Designing a minibinder for an integron cassette protein

The target was a putative integron gene cassette protein from bacteria, or possibly one domain of it. Its sequence was: MVELTKEFLELEGVIARKSLLDAIQSDQSNPGCERRTFNFNLFDVEIDYVSGSVTVEDAISPCRDELVPLAAFLDVLRSV

The site combined a helical stretch, including target E7, L11, V14 and I15, with loops bearing F40, N41, L42, I60 and P62 and a strand bearing D44. All structures and binding effects described here were computed, and none was measured.

The starting binder had 71 residues and faced the site with two helices. Its sequence, the initial running best, was: DTSHLSRPARRFLMSIIRRLGQVLGNYAETLRIYQQAVADGDTAKAEAARQELENLAIMKRRALAAIPKNQ

The first design combined V23L in binder helix 1 with M59F in helix 2. V23 had rested against target N41, and M59 against target L11, E12, N41 and L42. The pair was predicted to destabilize the complex greatly and was dropped. The model found no reliable bound arrangement. Larger side chains may have crowded the area around N41, but neither substitution could be blamed individually.

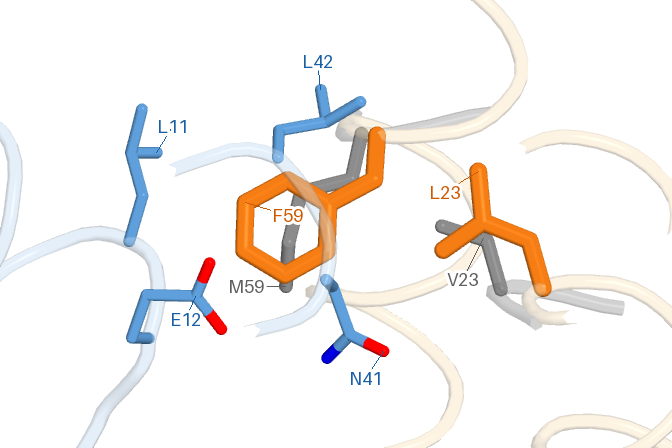
V23L and M59F beside target L11, E12, N41 and L42, with old side chains gray, new ones orange and target residues blue. In every panel, a dashed line is a polar contact in that particular model; the text goes by what most predictions agree on, which may be fewer bonds.

F12L changed a helix 1 residue whose ring had lain against target I60, S61 and P62. Predicted affinity increased, and this design became the running best. Leucine kept the contacts with I60 and P62 and gave up S61. A smaller hydrophobic side chain perhaps fitted this loop more comfortably, though the contacts alone did not explain the gain.

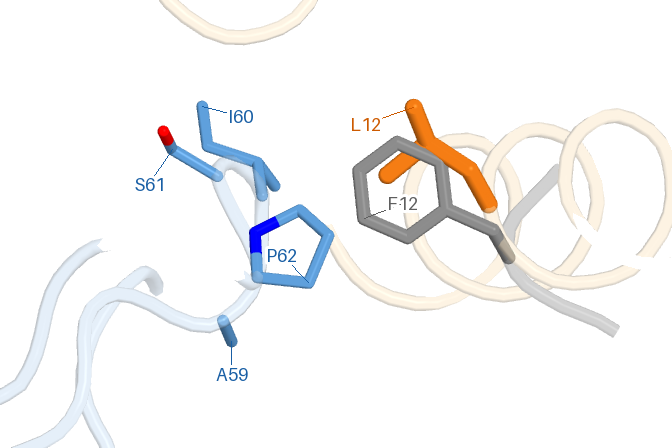
F12L with target A59, I60, S61 and P62.

Next, on the L12 background, came I16M in helix 1 and N55F in helix 2. I16 had touched target I60, while N55 had touched target L11 and hydrogen-bonded to its backbone. By the model, this design was much less likely to bind, and it was discarded. M16 still reached I60, but F55 met target V14 instead of L11, and binder L12 lost I60. A phenylalanine side chain cannot replace that hydrogen bond, which may have contributed, although the two substitutions were not separated.

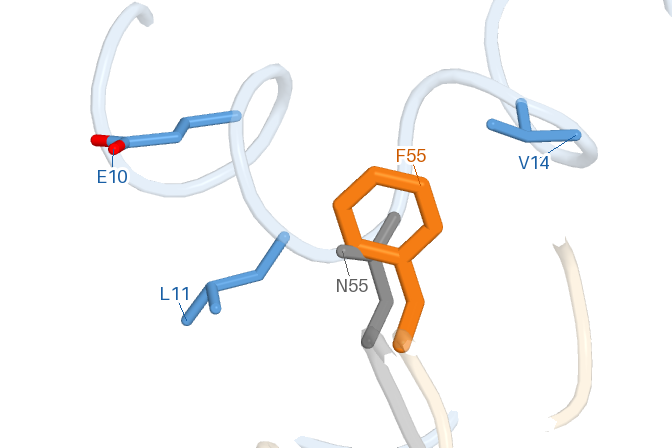
N55F with target E10, L11 and V14.

Q51R replaced a helix 2 glutamine that had only grazed target V14. Predicted affinity was essentially unchanged, so the running best stood. Arginine formed no lasting contact with the target, suggesting that its charge had no partner at this edge.

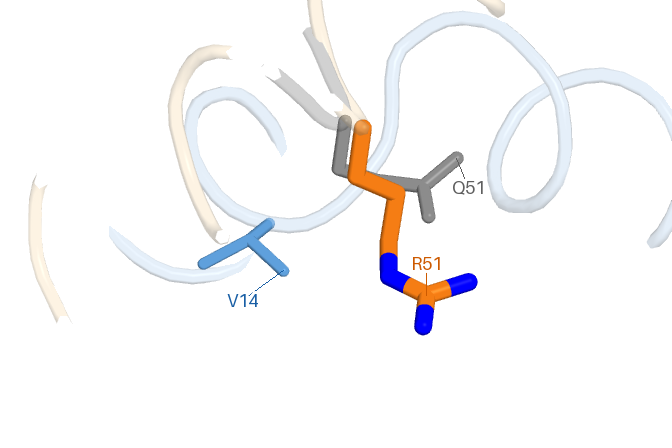
Q51R with target V14.

In helix 1, N26F replaced an asparagine that had hydrogen-bonded to target N41. The substitution was predicted to be harmless, but offered no gain and was not kept. The ring leaned against N41, while binder Q22 and N55 lost their hydrogen bonds to the target backbone. The new packing may have offset those losses.

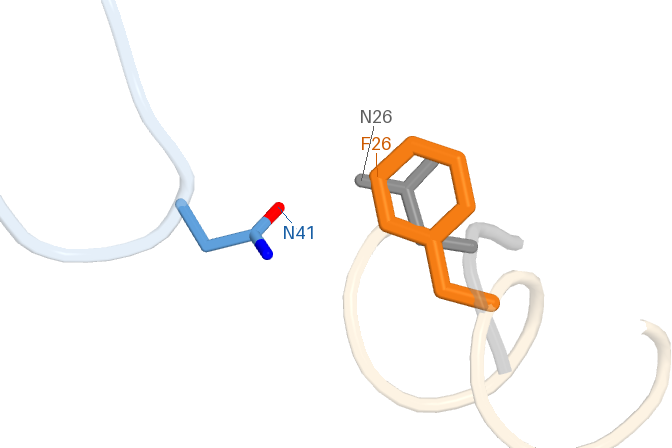
N26F with target N41.

Q22L altered the helix 1 glutamine that had hydrogen-bonded to the backbone of target F40. The model rated binding about as likely as before, and Q22 stayed. Leucine merely brushed F40 and N41, and binder N55 lost its hydrogen bond to target L11. The bond from Q22 apparently added little, as can happen when water competes for the same polar groups.

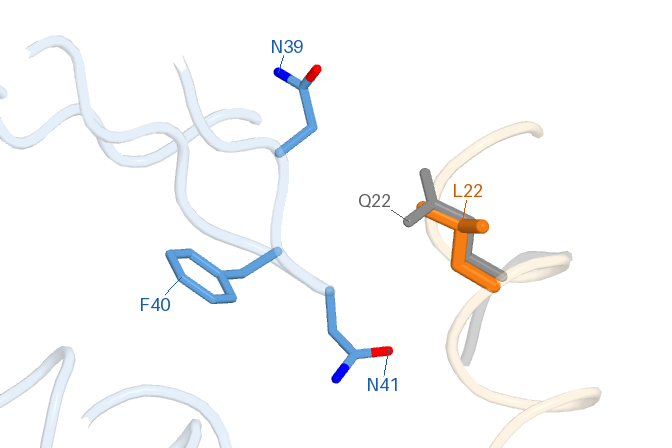
Q22L with target N39, F40 and N41.

R62Y changed a helix 2 arginine that had formed a salt bridge with target E7 and lain against target L11. It was predicted to destabilize the complex and was rejected. Tyrosine still touched L11, but the salt bridge vanished, and binder N55 and I58 lost their hold on L11. Binder E52 gained contact with target I15. Arginine probably suited this spot because it offered both a charged tip for E7 and a slender stem for L11.

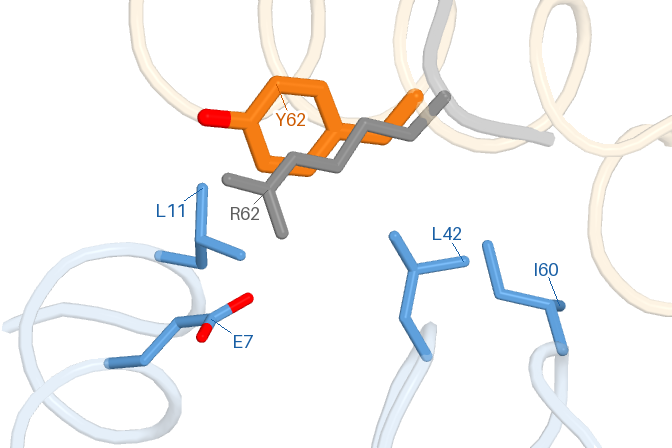
R62Y with target E7, L11, L42 and I60.

Another design paired V23T in helix 1 with K45E in helix 2. V23 had sat against target N41, whereas K45 had made no persistent target contact. Predicted affinity decreased, and neither was kept. T23 hydrogen-bonded to N41 and E45 stayed clear of the target, but binder R19 lost its bond to the N41 backbone and binder N55 let go of target L11. The new polar contact may have disturbed better ones, although the charge reversal could also have mattered.

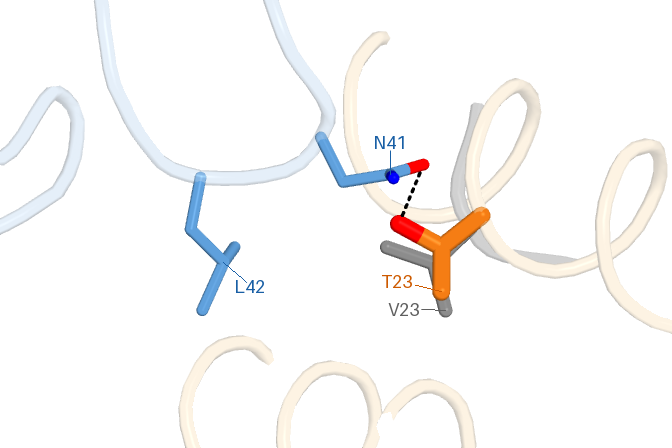
V23T with target N41 and L42.

Q22M put methionine in place of the binder glutamine bonded to the target F40 backbone. The predicted effect was neutral, leaving the running best in place. Methionine made only glancing contact with target N39, F40 and N41, again suggesting that the hydrogen bond was dispensable.

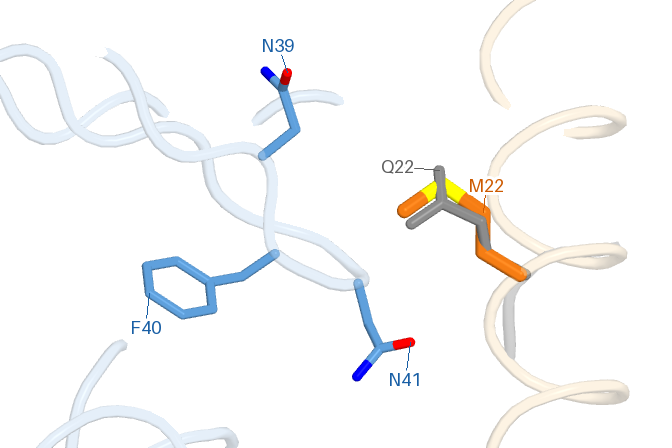
Q22M with target N39, F40 and N41.

V23A shortened the binder valine that had rested against target N41. This substitution was predicted to be very harmful and was set aside. Alanine hardly reached N41, binder R19 lost its bond to the N41 backbone, and binder R62 lost contact with target L11. Binder Q22 gained a bond to the target N39 backbone. Since all three designs altering V23 fared worse, valine's size and nonpolar surface probably helped seat this loop, though only this design isolated the position.

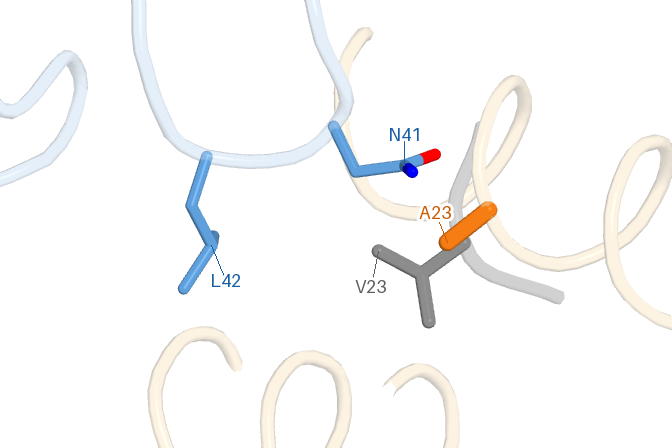
V23A with target N41 and L42.

Q22V placed a short, branched side chain where binder Q22 had bonded to the target F40 backbone. Predicted affinity stayed about level, and valine was not adopted. It only skimmed target N41, and binder N55 lost its contacts with target L11. With three nonpolar replacements tolerated, position 22 appeared to contribute little.

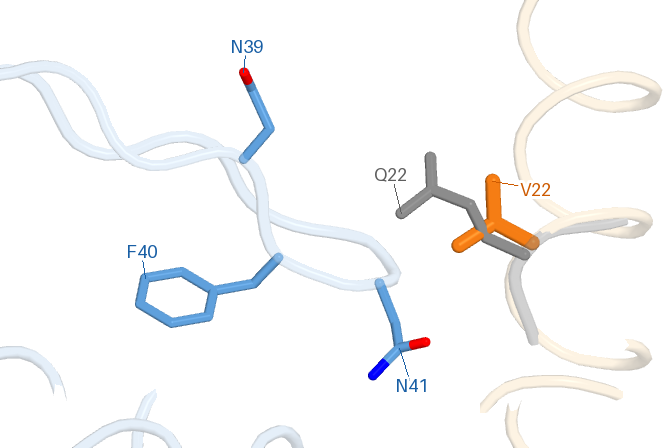
Q22V with target N39, F40 and N41.

E52M and A63N were made together in helix 2. E52 had lightly touched target V14 and I15, and A63 had done the same with target L42 and I60. The design was less likely to bind, by the model, and was not carried forward. M52 pressed against target E12, V14 and I15, and N63 bonded to the N41 backbone. Binder Q22, N26 and L56 also gained contacts, but L12 lost target I60 and P62, and I16 lost I60. The binder may have shifted, trading valuable hydrophobic packing for less useful contacts.

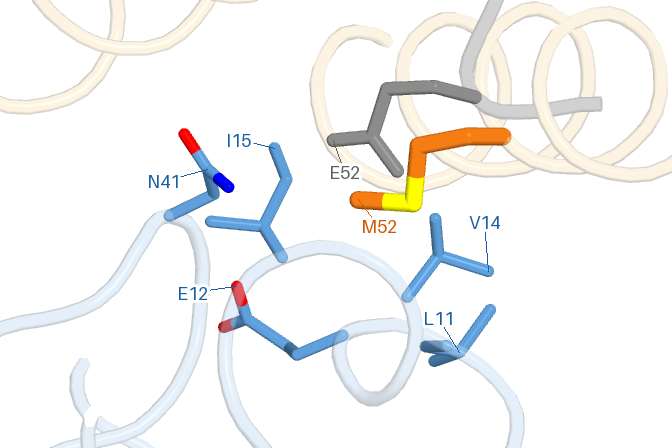
E52M with target L11, E12, V14, I15 and N41.

R19D reversed a charge in helix 1. R19 had hydrogen-bonded to the backbones of target F40 and N41, formed a salt bridge with D44, and lain along A59 and I60. Predicted affinity decreased sharply, and R19 was retained. The model could not place the variant on the target with confidence. Aspartate was probably too short to span these loops, could not donate hydrogen bonds to backbone carbonyls, and would have repelled D44.

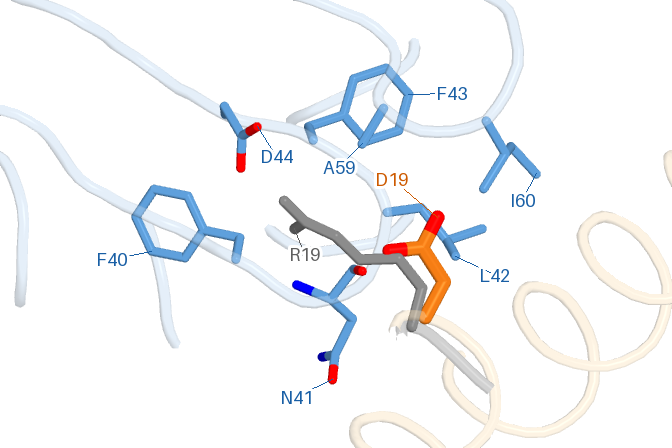
R19D, laid onto the earlier design's pose, with target F40, N41, L42, F43, D44, A59 and I60.

E52L changed only the helix 2 glutamate that had grazed target V14 and I15. It was predicted to be neither helpful nor harmful, so E52 remained. Leucine settled against both residues, yet this added hydrophobic contact apparently bought little.

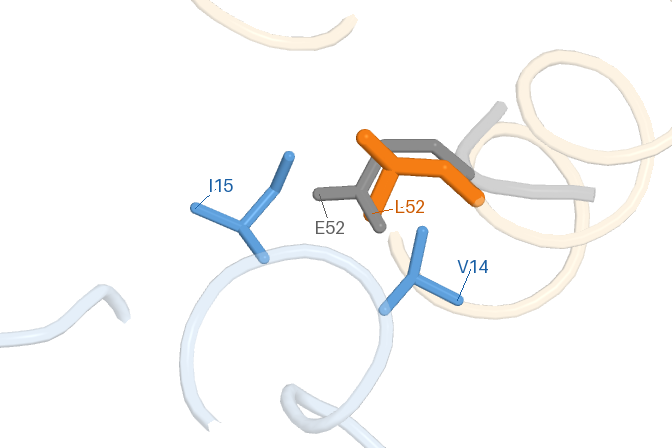
E52L with target V14 and I15.

R61E reversed the charge of a helix 2 residue with no consistent target contact. The predicted stability of the complex scarcely moved, and the running best was unchanged. Glutamate likewise stayed off the target, which probably explained the tolerance.

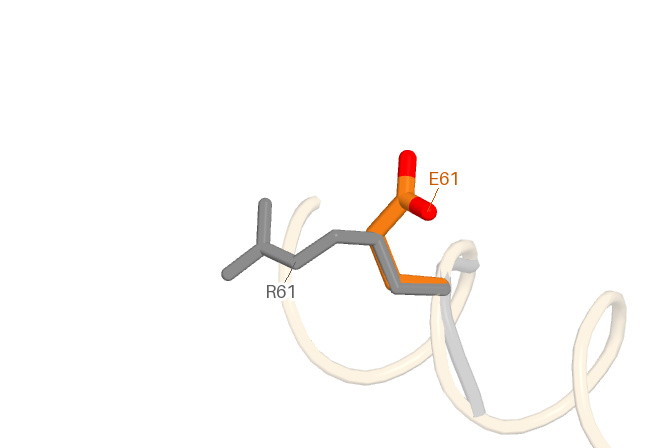
R61E, with no target residue close enough to be drawn.

A48K and P68A were combined in helix 2, where neither original residue had regularly touched the target. The pair was predicted to stabilize the complex and entered the running best. K48 reached target V14, A68 remained out of contact, and binder L12 lost target I60. Lysine's long hydrocarbon stem may have covered V14, and replacing proline may have steadied the helix, but neither substitution was tested alone.

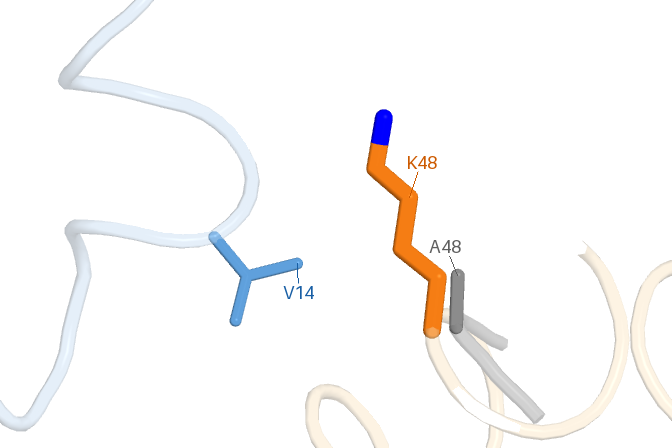
A48K with target V14.

The best design overall carried F12L, A48K and P68A. By the model it was far more likely to bind than the start, and its interface was predicted with confidence. Its sequence was: DTSHLSRPARRLLMSIIRRLGQVLGNYAETLRIYQQAVADGDTAKAEKARQELENLAIMKRRALAAIAKNQ

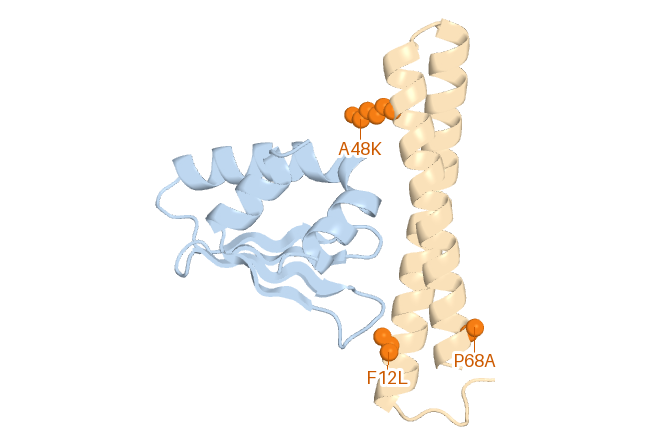
The final complex, with the target pale blue, the binder pale orange and side chains differing from the start as orange spheres.

Taken together, the predictions favored a binder with arginine at 19 to engage target D44 and the F40 and N41 backbone, valine at 23 against N41, and arginine at 62 to reach E7 and L11. They preferred leucine to phenylalanine at 12, beside target P62, and lysine at 48 together with alanine at 68. The favored design also kept binder I16 against target I60, and N55 and M59 against target L11, though these were changed only in pairs. Binder positions 22, 26, 51, 52 and 61 tolerated the single substitutions tried. The predictions argued against an acid at 19, alanine at 23 and tyrosine at 62, and more tentatively against bulky rings at 55 and 59 or new contacts gained at the expense of packing against the target's I60 loop.